# Redesigning a minibinder for a phage structural protein

The target is a virion structural protein from unclassified Caudoviricetes, possibly just one domain of it.

Target sequence: MNIQTNVLLECGYRDGDKNKSIAIYRFEQTLPGRDLSYFAVSSIDPKEDLDKFLVYAKFFNTRSVSTAYLHAFMKYDSGQDFTEQDYHDMNVGKCYEELLADV

Starting minibinder: MDERELLRLLLLFLLELIARAARKGGEDGEVDFWFRTGTITYDGRIRIKDGTIYFTMTVKKEDGKSSIFSVFYRIP

This is the structural model for those sequences.
Amino acid sequence: MNIQTNVLLECGYRDGDKNKSIAIYRFEQTLPGRDLSYFAVSSIDPKEDLDKFLVYAKFFNTRSVSTAYLHAFMKYDSGQDFTEQDYHDMNVGKCYEELLADV
Amino acid sequence: MDERELLRLLLLFLLELIARAARKGGEDGEVDFWFRTGTITYDGRIRIKDGTIYFTMTVKKEDGKSSIFSVFYRIP
């Protein structure tokens, strides 16, 4: 299993004891007979805990869709009401298990 | 990444942080923040003291050039 992640966008804040961040990664993995290449969005740093990153990250085919997910996530974090488009954007991404099933 | 989409994300992020800082009840409040792409880094601080919001942000670009924005606003 050869997984490489590169940070494309990172944002976060520190407010006393609270420290929150989220990032968009370029995710690449070499598999037998197939290479995976996706944009991944996660609050978990794959360099710190790759297994947890793979469980919770959302994966997208394009950068623009991954930024739409991040934007919808920021609206949720701020407590704004979700539109129908926001629900769509939150549900477009795949989990890692779904990526493997397409083999 | 579309530059306008990135600017919208940054603006939404900053507005949320300012709102969070303003909702704090204490006289003093401070939030450090960052928003980083492969080409531009935004790092800053939002502080409330004596009913005034202090906003400071450093913008660093890929070519090494940087600029600083400082703004303050008295909360009515």
């Amino acid at each position: 299993m050869n997984i490489q992640t590169n940070v494309l966008l990172e944002c976060g804040y520190r407010d006393g004891d609270k420290n929150k961040s989220i990032a968009i990664y370029r995710f690449e993995q070499t598999l037998p007979g197939r290479d995976l290449s996706y944009f991944a969005v996660s609050s978990i740093d794959p360099k710190e805990d790759l297994d947890k990153f793979l469980v919770y990250a959302k994966f997208f085919n394009t950068r623009s869709v991954s930024t739409a997910y991040l934007h919808a996530f920021m609206k949720y974090d701020s407590g704004q009401d979700f539109t129908e488009q926001d629900y769509h954007d939150m549900n477009v991404g795949k989990c890692y298990e779904e990526l493997l099933a397409d083999v | 990444m579309d530059e306008r989409e990135l600017l919208r994300l940054l603006l939404l992020f900053l507005l949320e942080l300012i709102a969070r800082a303003a909702r704090k009840g204490g006289e003093d409040g401070e939030v450090d923040f960052w928003f980083r792409t492969g080409t531009i880094t935004y790092d800053g601080r939002i502080r409330i003291k004596d009913g005034t919001i202090y906003f400071t942000m450093t913008v660093k670009k890929e070519d090494g050039k940087s600029s600083i924005f400082s703004v303050f606003y008295r909360i009515p």

All structures and outcomes here come from computation, and none from measured binding.

1. The first variant made the binder replacements L14F and A21S, at helix positions with no steady hold on the target. Predicted binding was much weaker. Phe14 only grazed target Gly12, Ser21 found no partner, and the binder shifted, losing contacts with target Arg63, Thr67 and His71. The local contacts did not explain the shift.

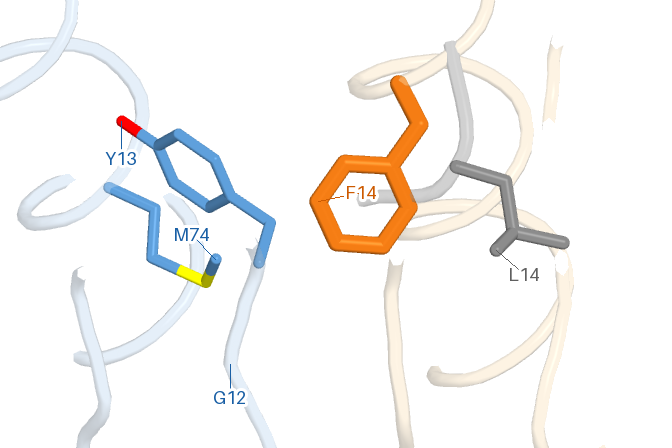
L14F near target Gly12, Tyr13 and Met74, with the old side chain in gray, the new one in orange and target residues in blue. Dashes in these pictures mark polar contacts in a single prediction; the discussion ignores those that don't recur across predictions.

2. F13R replaced a helix ring resting on target Cys11, Gly12 and Met74, while W34F shrank a strand residue lying over target Cys11, Gly12 and Tyr13. The variant underperformed in silico. In a shifted pose, Arg13 formed a salt bridge with target Asp77, and Phe34 kept its backbone hydrogen bond to Gly12 but left Tyr13. The new charge pair probably could not repay the lost aromatic packing.

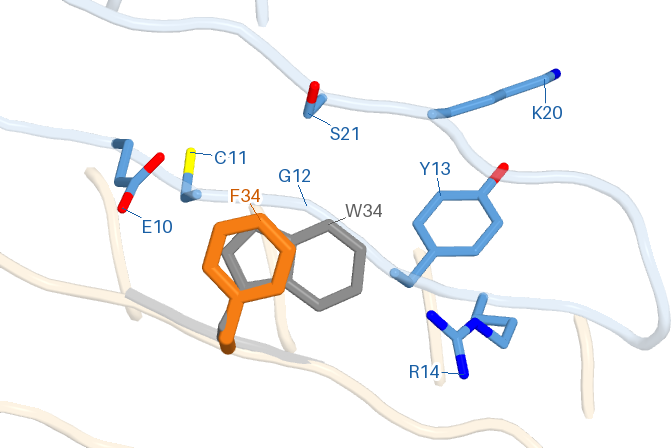
W34F beside target Glu10, Cys11, Gly12 and Tyr13.

3. E5W and R8F put aromatic rings on the binder's helix, where Glu5 had brushed target Ser64 and Thr67 and Arg8 had no steady contact. Predicted binding was essentially unchanged. Trp5 leaned on Ser64 and Phe8 found nothing, suggesting that bulk adds little at this rim.

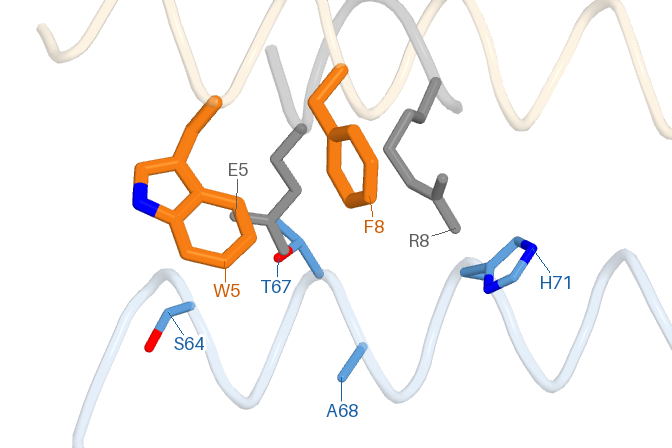
E5W and R8F near target Ser64, Thr67, Ala68 and His71.

4. Next came E16Q, D32E and T37I. Binder Glu16 had skimmed target Ser78, Asp32 had held target Arg14 by backbone and salt bridge, and Thr37 had grazed target Leu8 and Leu9. The modelled interaction got weaker. Gln16 settled against target Met74 and Lys75, Glu32 kept the links to Arg14, and Ile37 packed against Leu9, so the contacts offered no clear cause.

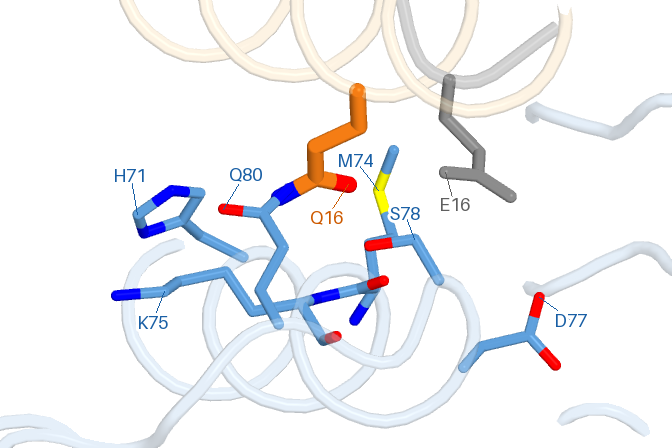
E16Q among target Met74, Lys75, Ser78 and Gln80.

5. L12A, F33L and F35Y were combined. Binder Leu12 had rested on target His71, Phe33 had brushed target Gly12 and Tyr13, and Phe35 had covered target Leu9 and Cys11. This was a far poorer predicted binder. The pose moved, Ala12 lost His71, Leu33 stayed marginal and Tyr35 kept only Cys11. A hydroxyl may sit badly on that greasy patch, though the other replacements could share the blame.

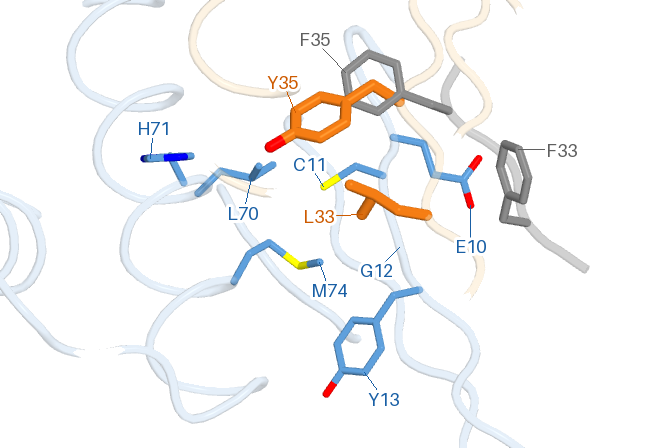
F35Y and F33L near target Cys11, Gly12, Tyr13 and Met74.

6. This variant joined F13Y, at the ring on target Cys11, Gly12 and Met74, with R20F and R36Q. Binder Arg20 had hydrogen-bonded to target Tyr13 and paired with Asp15, and Arg36 had paired with target Glu10. The set was predicted to impair binding severely. No reliable placement emerged, plausibly because salt bridges were removed while a nonpolar contact became more polar.

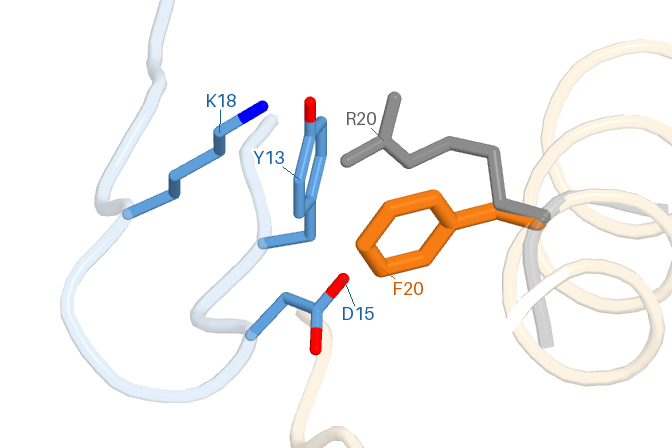
R20F near target Tyr13, Asp15 and Lys18, with the variant laid onto the parent's pose.

7. L9N, R20K and V31Q altered binder Leu9, which lay on target Thr67, and Arg20 and Val31, which both met target Tyr13 and Asp15. The variant underperformed badly in silico. The binder moved, taking Asn9 to target His71 and leaving Lys20 without a partner, while Gln31 traded its packing for a hydrogen bond to the backbone of target Arg14. Uncovering Tyr13 was one likely cost.

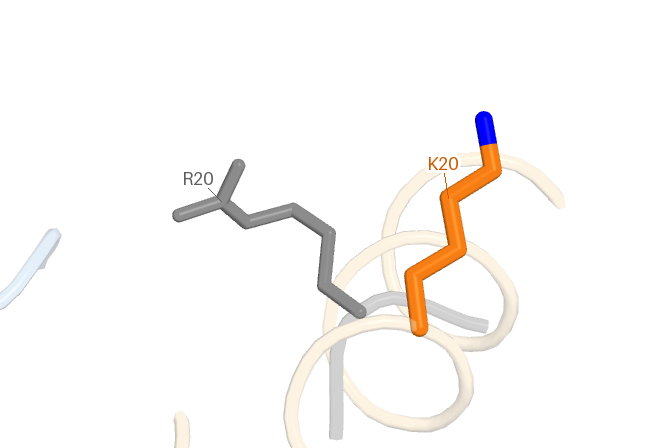
R20K with the parent laid onto the new pose, where no target residue is close enough to draw.

8. V31W and D32K changed strand neighbors that had packed on target Tyr13 and Asp15 and paired with target Arg14, respectively. Predicted binding fell sharply. Trp31 touched only Asp15, and Lys32 kept the backbone hydrogen bond but set a positive charge beside Arg14. Repulsion and poorer packing probably both mattered.

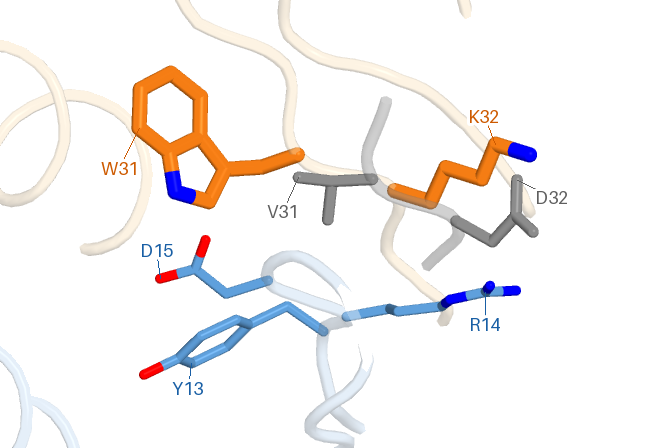
D32K and V31W beside target Tyr13, Arg14 and Asp15.

9. A21S, at a binder position without steady contacts, was paired with G38E, where a loop glycine had grazed target Leu8. The variant outperformed the parent in silico and took its place, with both replacements kept. Ser21 remained unengaged, but Glu38 packed on Leu8, hydrogen-bonded to it backbone to backbone, and formed a salt bridge with target Arg63. That extension of the strand pairing seems the likelier source of the gain.

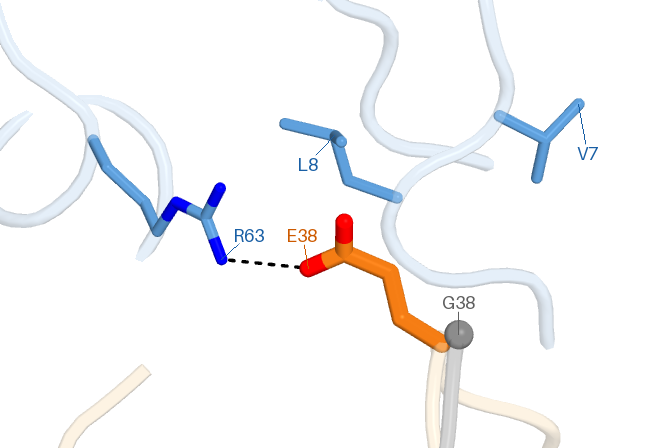
G38E beside target Val7, Leu8 and Arg63.

10. L14F, I18V and K24R all fell on the binder's helix, where Leu14 and Ile18 lacked steady contacts and Lys24 paired with target Asp15. The modelled interaction got stronger, and this became the parent. Phe14 packed on target Tyr13, Val18 stayed free, and Arg24 kept the salt bridge, albeit near target Lys18. The pose shifted, bringing binder Met1 into hydrogen bonds with target Ser64 and Thr67, and binder Phe13 against target Tyr13, Met74, Lys75, Ser78 and Gln80. Since L14F had also appeared in variant 1, any benefit from it apparently depended on its company.

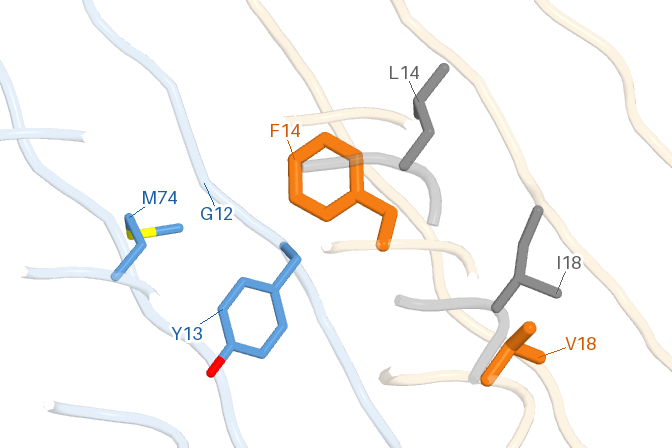
L14F and I18V near target Gly12, Tyr13 and Met74.

11. F13R replaced that newly seated ring, alongside G25R at a noncontacting position and V31S at the valine on target Tyr13 and Asp15. Predicted binding was far weaker. Arg13 hydrogen-bonded to target His71 and Gln80 but sat near the positive Lys75, Arg25 paired with Asp15, and Ser31 bonded to the backbone of target Arg14. These polar contacts seemed a poor exchange for packing on Tyr13.

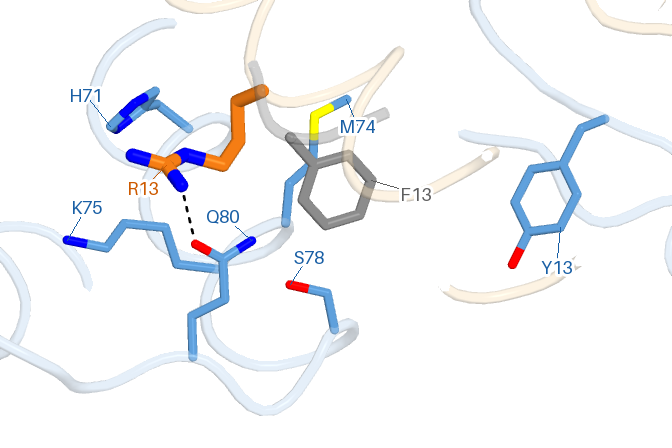
F13R among target Tyr13, His71, Met74, Lys75 and Gln80.

12. G25R and V31S returned with L10A, which trimmed a binder leucine nestled against target Cys11 and Leu70. The result was a much poorer predicted binder. It could not be placed with confidence, perhaps because both helix and strand had lost nonpolar anchors.

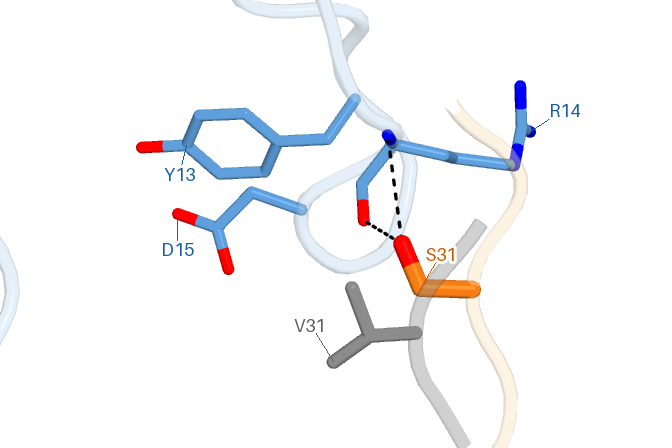
V31S near target Tyr13, Arg14 and Asp15.

13. L17I and V31S changed binder residues that packed on target Tyr13, while I75N changed a loop residue with no steady contact. The modelled interaction weakened greatly. In a shifted pose, Ile17 only brushed Tyr13, Ser31 again bonded to the backbone of target Arg14, and Asn75 stayed uninvolved. Looser packing around the tyrosine was a plausible cause.

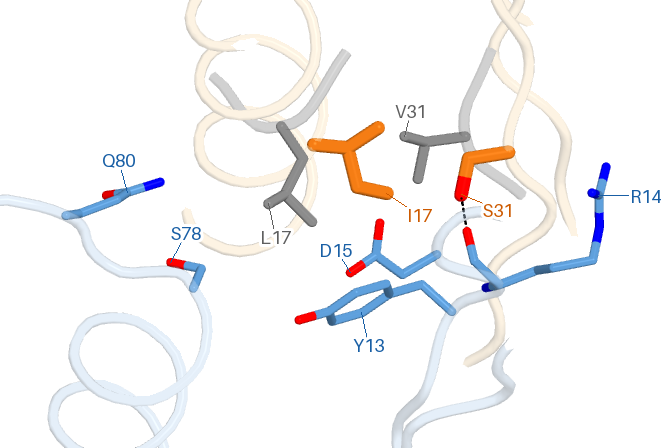
V31S and L17I around target Tyr13, Arg14 and Asp15.

14. L10I, F14Q and E38V replaced the binder's partners for target Cys11 and Leu70, for Tyr13, and for Leu8 and Arg63, respectively. Together they were predicted to impair binding heavily. The pose shifted, Ile10 and Gln14 lost steady contact, and Val38 merely skimmed target Val7 and Leu8, without a salt bridge. Any of these losses could have contributed.

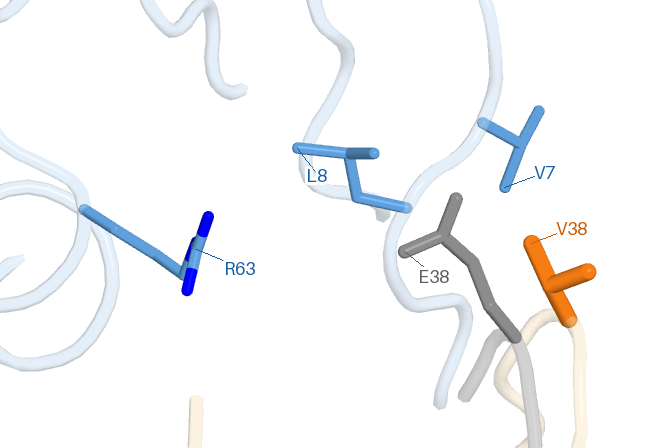
E38V near target Val7, Leu8 and Arg63.

15. L17I and V31S, both at residues touching target Tyr13, were then tested without I75N. The pair fell far short of the parent in silico. Ile17 moved to target Met74 and Ser31 bonded to the backbone of target Arg14, so neither packed on the tyrosine. Evidently I75N had not been needed for the drop in variant 13.

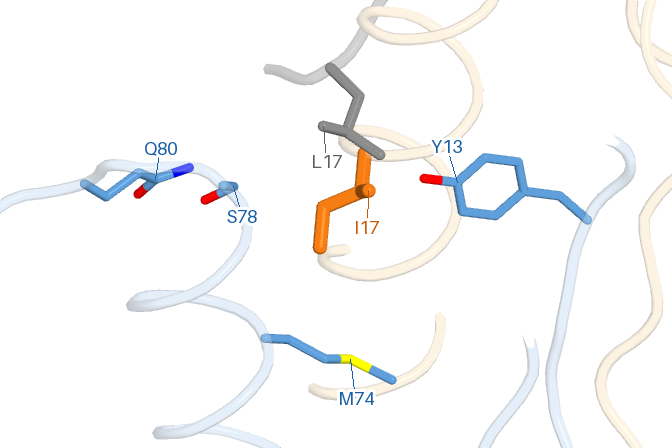
L17I near target Tyr13, Met74, Ser78 and Gln80.

16. F14M and V31F altered binder contacts with target Tyr13, and F35S removed the ring over target Leu9 and Cys11. Predicted binding was much weaker. No trustworthy pose was found. Serine could hardly cover the same nonpolar patch, though its effect was not isolated.

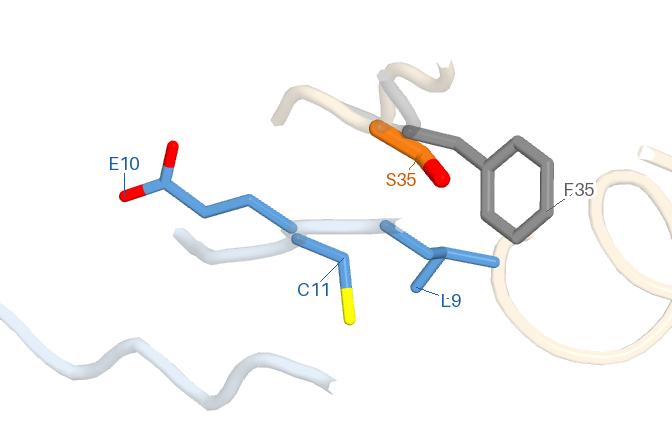
F35S near target Leu9, Glu10 and Cys11.

17. F14V shrank the binder's ring on target Tyr13, R24K restored lysine opposite target Asp15, and E30P replaced a strand residue grazing target Arg14 and Asp15. This was a markedly poorer predicted binder. Lys24 kept the salt bridge and Pro30 stayed peripheral, but Val14 lost Tyr13 and the helix regained contacts from its starting pose. The ring may have helped hold the newer arrangement, and proline may also have strained the strand.

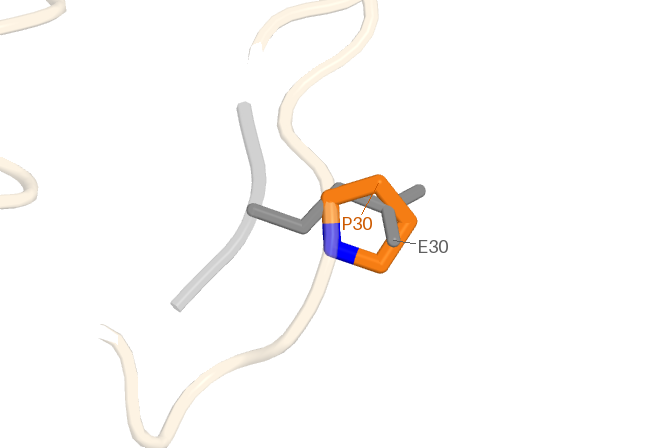
E30P, with no target residue near enough to draw.

18. L10A and F13R together removed binder side chains packed on target Cys11 and Leu70 and on the Tyr13 and Met74 region. The variant underperformed in silico. Ala10 only grazed target Thr67, and Arg13 rested on target His71 alone. Lost hydrophobic contact was the likely reason, as in the earlier variants with either replacement.

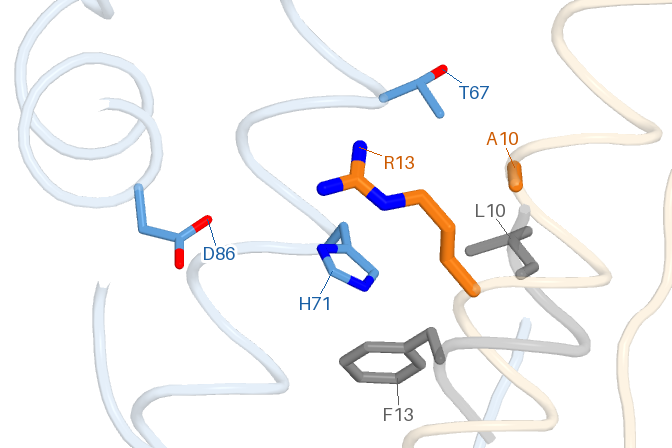
F13R and L10A near target Thr67, His71 and Asp86, with the parent laid onto the new pose.

19. L7D placed an acid at a binder position without steady contacts, and L17I again changed the leucine on target Tyr13. The modelled interaction got weaker. Asp7 paired with target Arg63, but Ile17 left Tyr13 for target Met74 and Ser78, and binder Met1 lost its hydrogen bonds. The drop was milder than in variant 15, hinting that V31S had added to the damage there.

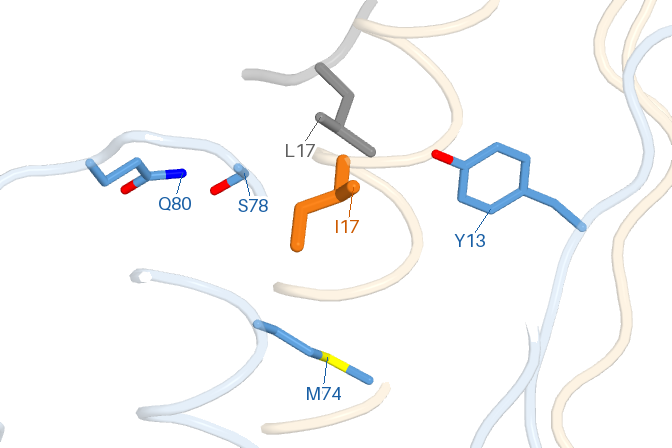
L17I beside target Tyr13, Met74, Ser78 and Gln80.

The best design was variant 10, carrying L14F, I18V, A21S, K24R and G38E. It was a far better predicted binder than the start, with a confidently modelled interface in which Ser21 also hydrogen-bonded to target Asp15.

Final sequence: MDERELLRLLLLFFLELVARSARRGGEDGEVDFWFRTETITYDGRIRIKDGTIYFTMTVKKEDGKSSIFSVFYRIP

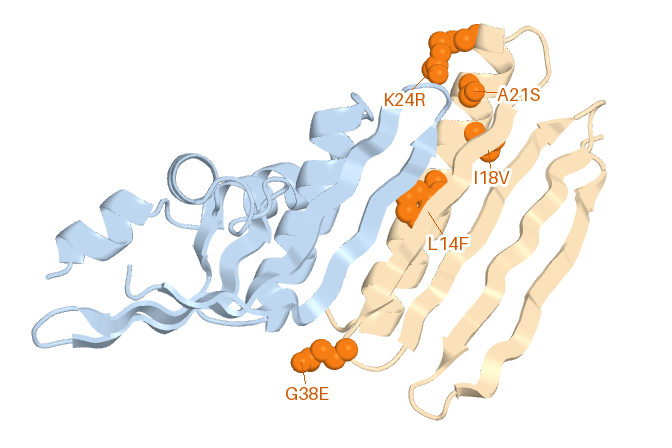
The final complex, with the target in pale blue, the binder in pale orange and side chains that differ from the start as orange spheres.

The predictions favor a binder that pairs a strand with the target's, through backbone hydrogen bonds to Glu10, Gly12 and Arg14, and lays a hydrophobic helix alongside. Target Tyr13 is best surrounded by nonpolar side chains, here binder Phe13, Phe14, Leu17, Val31 and Trp34. Binder Leu10 and Phe35 cover the neighboring patch of target Leu9, Cys11 and Leu70. Complementary charges line the edges: binder Asp32 and Glu38 face target Arg14 and Arg63, while binder Arg24 and Arg36 face target Asp15 and Glu10.

The predictions argue against arginine at binder position 13, isoleucine at 17, a positive charge at 32, trimming Leu10, and polar or bulky substitutes for Val31 or polar ones for Phe35. These replacements all came in combinations, so their individual costs remain inferences. Still, new salt bridges and hydrogen bonds repeatedly failed to make up for lost nonpolar packing in the models.